The target is a bacterial protein with a thioredoxin-like fold. The binder, an antibody Fv, meets it where a helix turns through a short loop into a glutamate-rich strand.

Target sequence: MLNIKILGSGCANCKRLEALARKVVGELGLEAEFEKVTDMNEIMKWPILSTPGLVVNGKVVSYGRIPSEAEIAGWLKSAS

Starting design: VH: QVQLVQSGAEVKKPGASVKVSCKASGYTFTRAMIHWVRQAPGQGLEWMGRIIIALDITKYAPRLQDRVTMTRDTSTSTVYMELSSLRSEDTAVYYCARAYTTPYSTYTPFDYWGQGTTVTVSS VL: DVVMTQSPLSLPVTLGQPASISCKSSQSLQLSTGHNFLNWFQQRPGQSPRRLIYKASNRASGVPDRFSGSGSGTDFTLKISRVEAEDVGVYYCMQDVQLPRTFGQGTRLEIK

Modelled complex:
């Protein structure tokens, strides 16, 4: 079971990141549980300079931008 | 309609290998995992391993890792499970089961099962 | 490995009466989302397993509402509010938090 966290307050970019990650999970046929982390006190515990953040199995793979589908697929493949 | 149709029953001698097929239909084959589960006579269920179809990535139960191989053929929507160096304790019904993520990104574990394939290992 | 322990292993029940099956795990099945990754399956005589419940309490499509799941963490229960003849079979719990996937020993439900 992959654990995927979306770090952010629910802004448009945070929603876009989540939709993109869910799309890639579905295309690759992966078993994943998504968690939206919207509490700023919990977000601040992660080593990111800005939201949105993407965390795969406890590792920050991206922050402050919307990665490509290919980048997300690569990170999810490495964690599988 | 989602279906997983398995190959027919097999009788094998100790030391041989068996290859069971599981043909999928009624969904997008590459959006799923296929798991294999076996059941010895009068016993419970034992997980054997799974394959991520899109990525061709496998993981096996540690007790079987040196004897089991799972492969898939996307052109025929078929998964294969091969078990080598058969022993009498490998006598069981072998099931394939789907773990699927819907187009709406809802994960649905083990929602459809094959009919089972009986493998009998005897001298 | 996560050890799954079911009780009872044999459950004779009078038609129309309730049935309850316990499943305990050796470690928590609850993730940080609060979801519990515990599934229930039914295996009727001579048939493949059929999924009844996923994520501890969600009924699978086509499963009658007399089946319900509850529990969290390490303790889970499957309930049948009124047992029918078609409910005869073996019931298994399974965790899907980690590999290998592991099952309980099974509970054989019979009509007495």
């Amino acid at each position: 079971m992959l654990n995927i966290k979306i770090l952010g307050s629910g802004c448009a970019n945070c929603k876009r990141l989540e939709a993109l990650a869910r799309k890639v999970v579905g295309e690759l046929g992966l078993e994943a549980e998504f968690e939206k982390v919207t509490d700023m006190n919990e977000i601040m515990k992660w080593p990111i300079l800005s939201t949105p953040g993407l965390v795969v199995n406890g590792k920050v793979v991206s922050y402050g931008r919307i990665p490509s589908e290919a980048e997300i697929a690569g990170w999810l493949k490495s964690a599988s | 309609q989602v279906q997983l149709v398995q190959s027919g029953a097999e009788v094998k001698k100790p030391g041989a290998s068996v290859k069971v097929s599981c043909k999928a239909s009624g969904y997008t084959f590459t959006r799923a995992m296929i798991h294999w589960v076996r059941q010895a006579p009068g016993q419970g269920l034992e997980w054997m391993g799974r394959i991520i179809i899109a990525l061709d990535i496998t993981k096996y139960a540690p007790r079987l890792q040196d004897r089991v191989t799972m492969t898939r053929d996307t052109s025929t929507s078929t998964v294969y499970m091969e078990l080598s160096s058969l022993r009498s304790e490998d006598t069981a019904v072998y099931y394939c089961a789907r773990a699927y993520t819907t187009p709406y990104s809802t994960y649905t574990p083990f929602d459809y099962w094959g009919q089972g394939t009986t493998v009998t290992v005897s001298s | 490995d996560v050890v799954m322990t079911q009780s009872p292993l044999s459950l004779p029940v009078t038609l129309g009466q309730p049935a309850s099956i316990s499943c305990k795990s050796s470690q928590s099945l609850q993730l940080s989302t609060g979801h519990n990754f515990l599934n229930w399956f039914q295996q009727r005589p001579g048939q493949s397993p059929r999924r009844l419940i996923y994520k501890a309490s969600n009924r699978a499509s086509g499963v009658p509402d007399r089946f319900s799941g509850s529990g969290s963490g390490t303790d889970f229960t499957l309930k049948i509010s009124r047992v029918e003849a078609e409910d005869v079979g073996v019931y298994y719990c399974m965790q899907d938090v980690q590999l290998p996937r592991t099952f309980g020993q099974g509970t054989r439900l019979e009509i007495k």

Every structure here is computed, and every verdict on binding is calculated from those models rather than measured. Binder residues carry the prefix H: (heavy chain) or L: (light chain), and target residues carry none. Numbering is sequential along each chain.

At the start, H:His35, H:Tyr107 and L:Arg101 bond to target Glu31, the light chain engages Glu33 and Glu35, and CDR-H2 covers Leu28 and Leu30. Each mutant is made from, and compared with, the working design, meaning the best so far.

## H:Y107S

Is H:Y107S neutral for predicted binding? No, it is beneficial. In CDR-H3, H:Tyr107 lies against Met1 and Glu31 and hydrogen-bonds to Glu31. Serine gives up Met1 but still touches and bonds to Glu31, while the bond from H:His35 to that glutamate disappears. A small hydroxyl side chain may simply fit better here. This mutant becomes the working design.

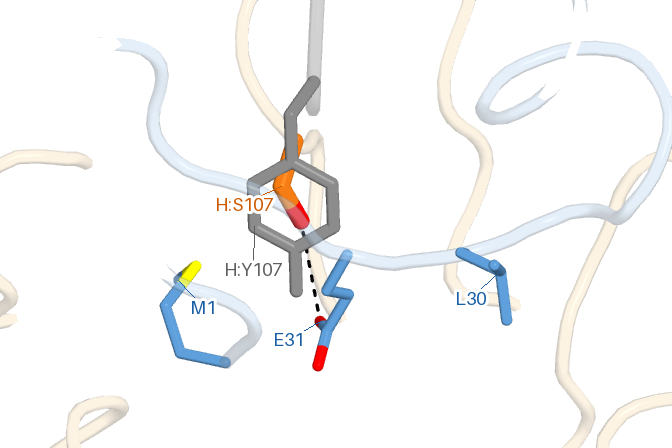
H:Y107S beside Met1, Leu30 and Glu31, with the old side chain gray, the new one orange and target residues blue. In every panel, a dashed line is a polar contact in that particular model; the text follows the consensus of the predictions, so the two can differ.

## H:T30Y

Does H:T30Y tend to improve or spoil modelled binding? It tends to spoil it. Threonine and tyrosine alike only graze Glu27, Leu28 and Gly29 from CDR-H1, so the contacts do not explain the loss. Threonine stays.

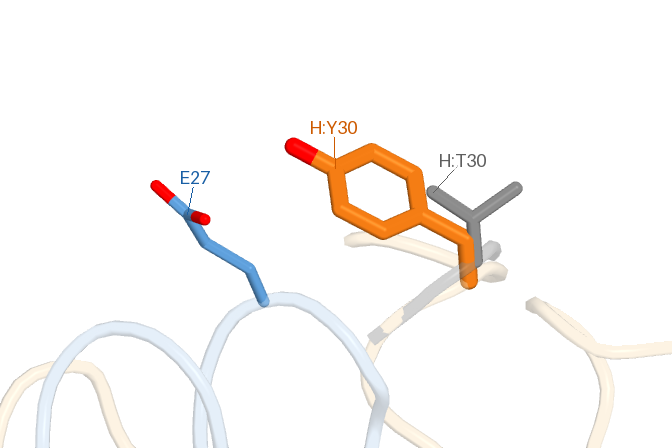
H:T30Y near target Glu27.

## L:D96N

Does L:D96N outperform the working design in predicted binding? It does. In CDR-L3, L:Asp96 holds a negative charge close to Glu31. Asparagine, similar in shape but neutral, hydrogen-bonds to that glutamate instead. Relief of charge repulsion is the likely benefit, and the mutation is carried forward.

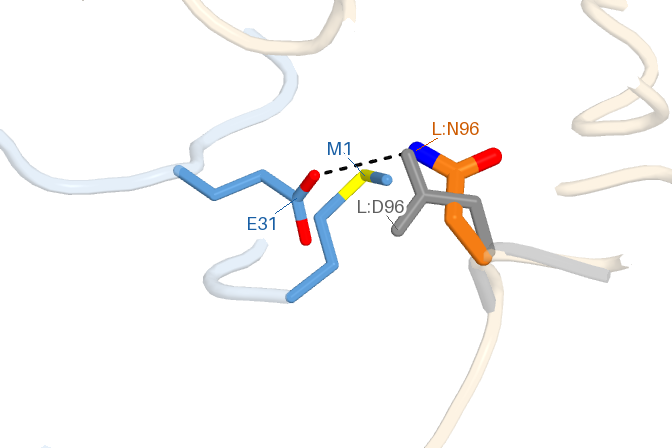
L:D96N with target Met1 and Glu31.

## H:R31K

Should H:R31K be considered a downgrade? No, it is predicted to be essentially a lateral move. H:Arg31 in CDR-H1 rests on Gly26 and Glu27 at the helix end, whereas lysine only brushes them and Gly29. The arginine's closer fit apparently adds little. The working design is unchanged.

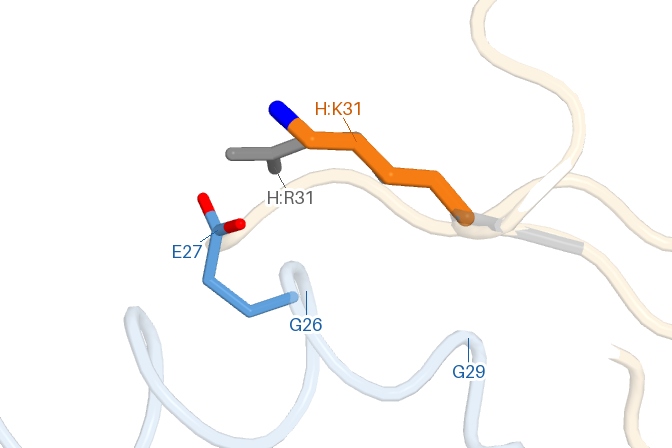
H:R31K with target Gly26, Glu27 and Gly29.

## H:R31Q/H:M33A

Is computed binding up, down or flat after H:R31Q/H:M33A? Up. Within CDR-H1, glutamine keeps the arginine's contact with Glu27 but not Gly26. H:Met33 lies against Leu30 and Glu31, while alanine hardly reaches Gly29 and Glu31.

Elsewhere, H:His35 regains its hydrogen bond to Glu31 as L:Asn96 loses its own, H:Ala99 meets Glu31, and H:Thr106 meets Ala32. Smaller side chains may let CDR-H3 settle against the strand, though neither mutation can be credited alone. Both enter the working design.

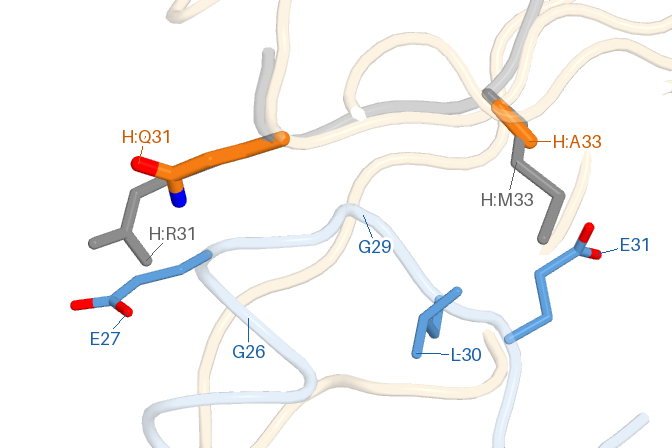
H:R31Q/H:M33A with target Gly26, Glu27, Gly29, Leu30 and Glu31.

## H:T106K

Is H:T106K expected to keep, gain or lose binding? It is likely to lose binding. H:Thr106 in CDR-H3 nestles against Val25, Ala32 and Phe34, and both its backbone and its side chain hydrogen-bond to the Ala32 backbone. Lysine finds no lasting contact, and H:Pro103 and H:Tyr104 come away from Lys23 and Arg22, respectively. A long, charged side chain probably cannot fit this nonpolar patch. Threonine stays.

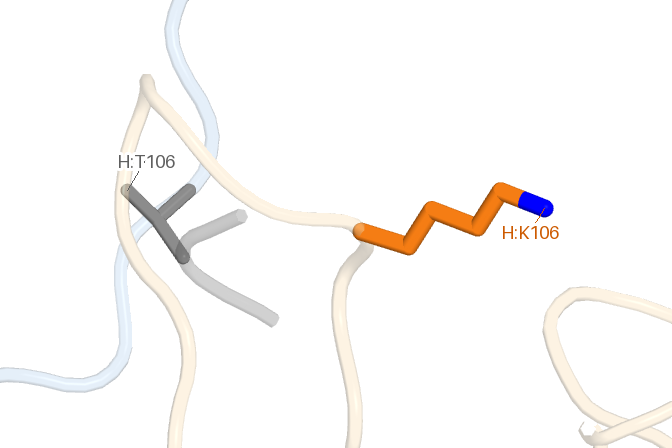
H:T106K, with the old binder overlaid on the new pose and no target residue near enough to draw.

## L:R101Y

Is L:R101Y a neutral change for predicted binding? Yes, about neutral. The salt bridge from CDR-L3 to Glu31 becomes a tyrosine hydrogen bond, while H:Ser107 gains contact with Met1 and a bond to Glu33. These gains may offset the lost charge pairing. The working design keeps arginine.

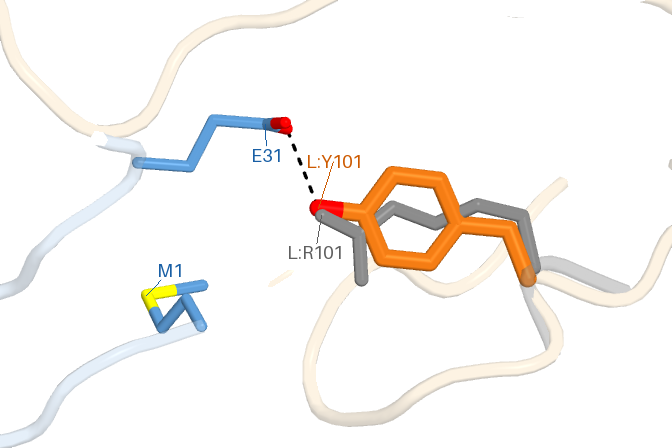
L:R101Y with target Met1 and Glu31.

## H:T106P

Does H:T106P improve or spoil modelled binding? It seems to do neither. Proline loses threonine's side-chain hydrogen bond and Val25 contact, but keeps the backbone bond to Ala32 and still sits against Ala32 and Phe34. Nearby, H:Thr101 trades Val25 and Gly26 for Leu30, and H:Pro103 leaves Lys23. Set beside lysine, this suggests that compact shape and backbone pairing matter more than the hydroxyl. Threonine is retained.

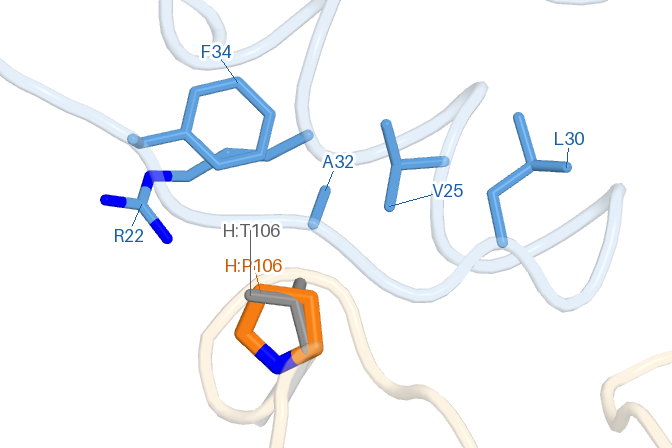
H:T106P with target Arg22, Val25, Leu30, Ala32 and Phe34.

## L:N96D

Does L:N96D outperform the working design in computed binding? No, it underperforms. Both side chains now only skim Met1, and H:Thr101 loses touch with Gly26. Asparagine is favored even without its earlier bond to Glu31, which supports the idea that the trouble is negative charge near an acidic strand. Asparagine stays.

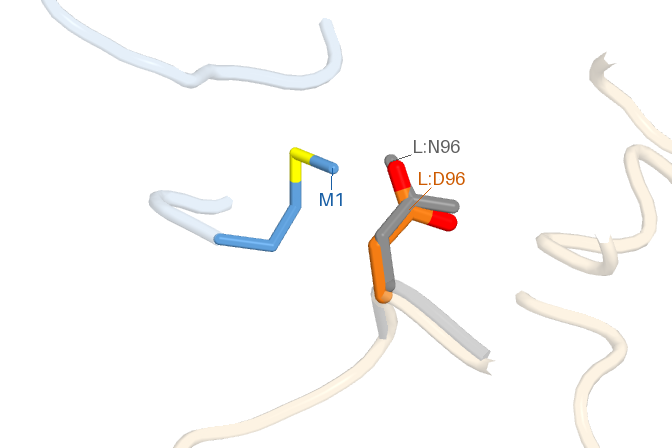
L:N96D near target Met1.

## L:S32I

Is L:S32I a downgrade from the working design? Yes, it is predicted to be a large one. L:Ser32 in CDR-L1 hydrogen-bonds to Glu35, whereas isoleucine has no hydroxyl and scarcely reaches Lys5 and Glu35. CDR-H3 changes too: H:Thr101 gains a bond to the Ala32 backbone but leaves Gly26 and Gly29, and H:Pro103 no longer rests on Arg22. Swapping a polar anchor for nonpolar bulk may shift the whole fit. Serine stays.

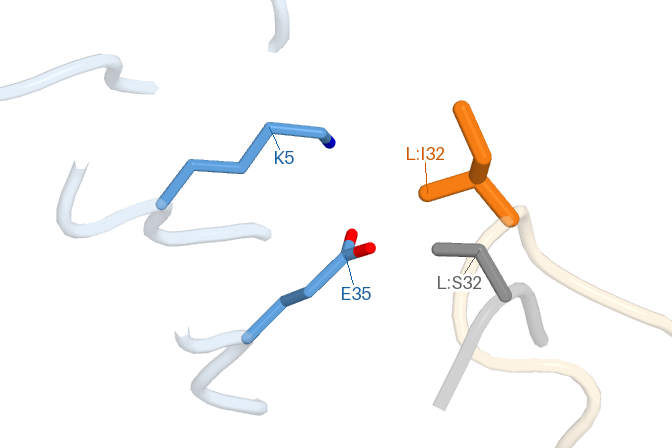
L:S32I with target Lys5 and Glu35.

## H:A32K/H:I57V

Does predicted binding go up, go down or stay flat after H:A32K/H:I57V? Far down. Lysine in CDR-H1, like the alanine it replaces, only grazes Gly29. In CDR-H2, valine keeps isoleucine's contact with Ser80 and adds Lys77. H:Thr101 again leaves Gly26 and Gly29 and bonds to the Ala32 backbone, while H:Pro103 loses its backbone bond to Arg22. Lysine might crowd the neighboring loop, but the pair does not separate the two effects. Neither mutation is kept.

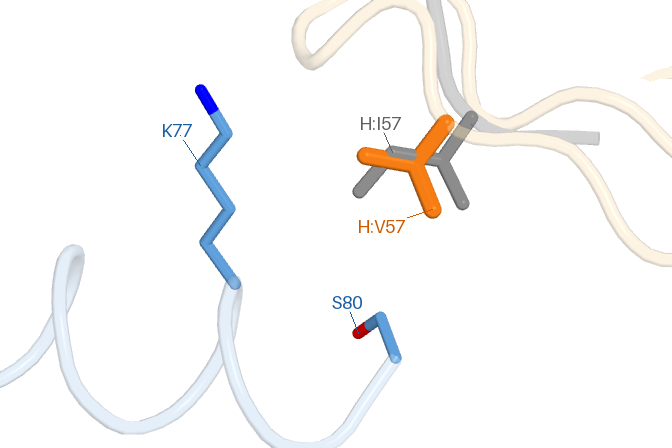
H:I57V with target Lys77 and Ser80.

## H:A32Y

Should we expect H:A32Y to keep, gain or lose binding? It is likely to lose a great deal. Tyrosine, like alanine, makes only glancing contact with Gly29. Yet H:Thr101 shifts as in the preceding mutant, and H:Pro103 stops resting on Arg22. This single mutation suggests that bulk at H:Ala32 acts indirectly, by displacing CDR-H3. Alanine stays.

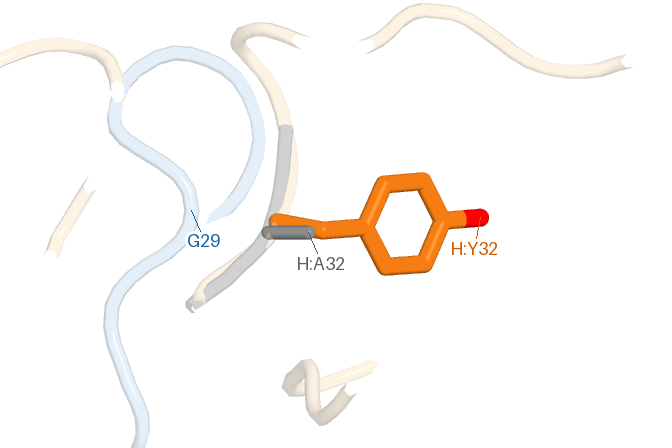
H:A32Y near target Gly29.

## L:H35R

Is L:H35R neutral as far as modelled binding goes? Yes, roughly. L:His35 in CDR-L1 hydrogen-bonds to Glu33. Arginine forms a salt bridge there and also bonds to the Phe34 backbone. The cost of ordering and desolvating a long, charged side chain may cancel those gains. Histidine is retained.

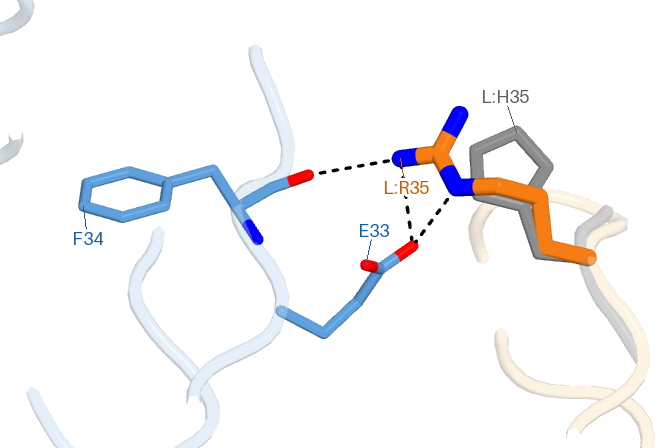
L:H35R with target Glu33 and Phe34.

## H:P103D

Does H:P103D beat the working design in predicted binding? No, it falls behind. Aspartate preserves this CDR-H3 position's backbone bond to Arg22 but loses proline's snug fit against Arg22 and Lys23. H:Tyr104 also leaves Arg22, and H:Thr101 leaves Gly26 and Gly29. Even beside two basic residues, proline's shape and rigidity seem worth more than an opposite charge. Proline stays.

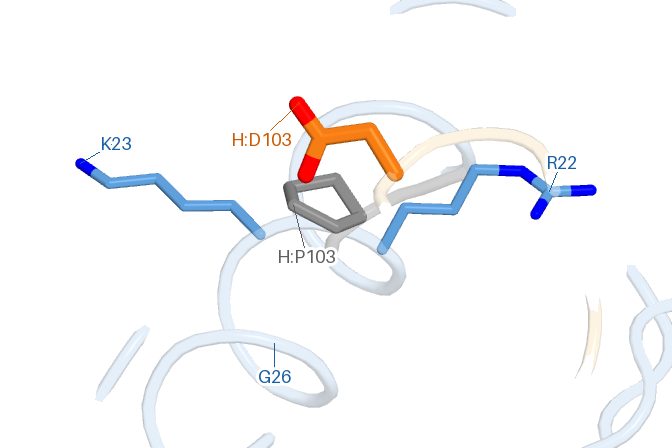
H:P103D with target Arg22, Lys23 and Gly26.

## H:I57V/H:A99L

Should H:I57V/H:A99L count as a downgrade? Yes, it is a predicted downgrade. Valine again adds Lys77 to the Ser80 contact, and leucine in CDR-H3 touches Glu31 as alanine does. Glu31 switches its hydrogen bond from H:His35 to L:Asn96, H:Thr101 leaves Gly26, and H:Pro103 loses its backbone bond to Arg22. Leucine may crowd Glu31, but neither mutation is tested alone. Neither is kept.

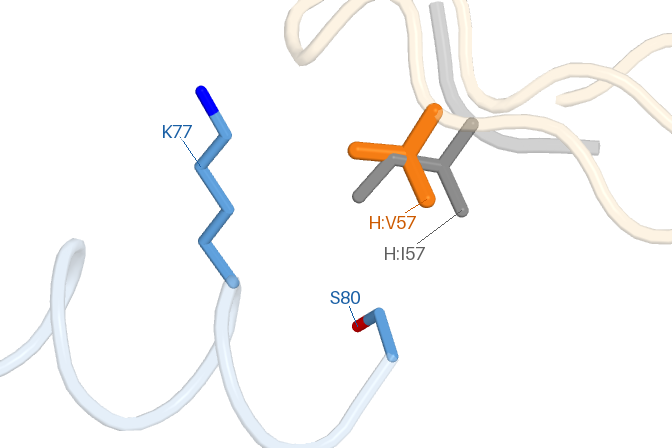
H:I57V beside target Lys77 and Ser80.

## What the target wants

The best design carries H:R31Q/H:M33A/H:Y107S/L:D96N. Its predicted binding is far better than that of the starting design, and its interface is modelled with confidence.

Final design: VH: QVQLVQSGAEVKKPGASVKVSCKASGYTFTQAAIHWVRQAPGQGLEWMGRIIIALDITKYAPRLQDRVTMTRDTSTSTVYMELSSLRSEDTAVYYCARAYTTPYSTSTPFDYWGQGTTVTVSS VL: DVVMTQSPLSLPVTLGQPASISCKSSQSLQLSTGHNFLNWFQQRPGQSPRRLIYKASNRASGVPDRFSGSGSGTDFTLKISRVEAEDVGVYYCMQNVQLPRTFGQGTRLEIK

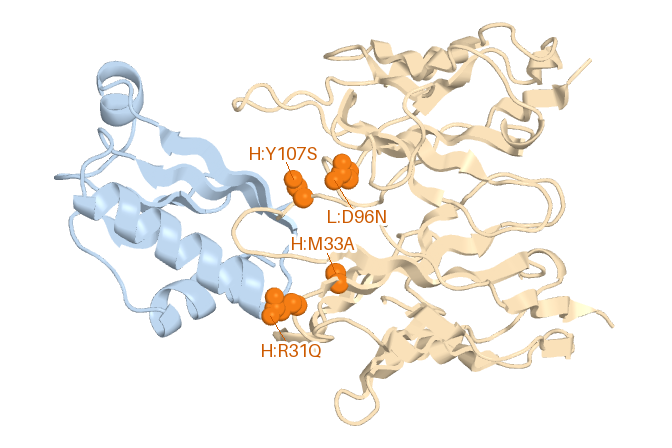
The whole final complex, with the target pale blue, the binder pale orange and side chains that differ from the start as orange spheres.

Along the acidic strand, the predictions favor hydrogen-bond donors: H:His35 and L:Arg101 at Glu31, L:Thr33 and L:His35 at Glu33, and L:Ser32 at Glu35. Positive charge appears optional at L:101 and L:35, where neutral and charged donors fare alike. Neutral asparagine is preferred at L:96, serine over tyrosine at H:107, and H:Gln31 with H:Ala33 as a pair.

Along the helix and its junction with the strand, the models favor compact CDR-H3 residues: H:Thr101, H:Pro103, and threonine or proline at H:106 pairing with the Ala32 backbone. Nonpolar CDR-H2 side chains cover Leu28 and Leu30.

The predictions argue against aspartate at L:96 or H:103, lysine at H:106 and, most strongly, isoleucine in place of L:Ser32 or bulk in place of H:Ala32.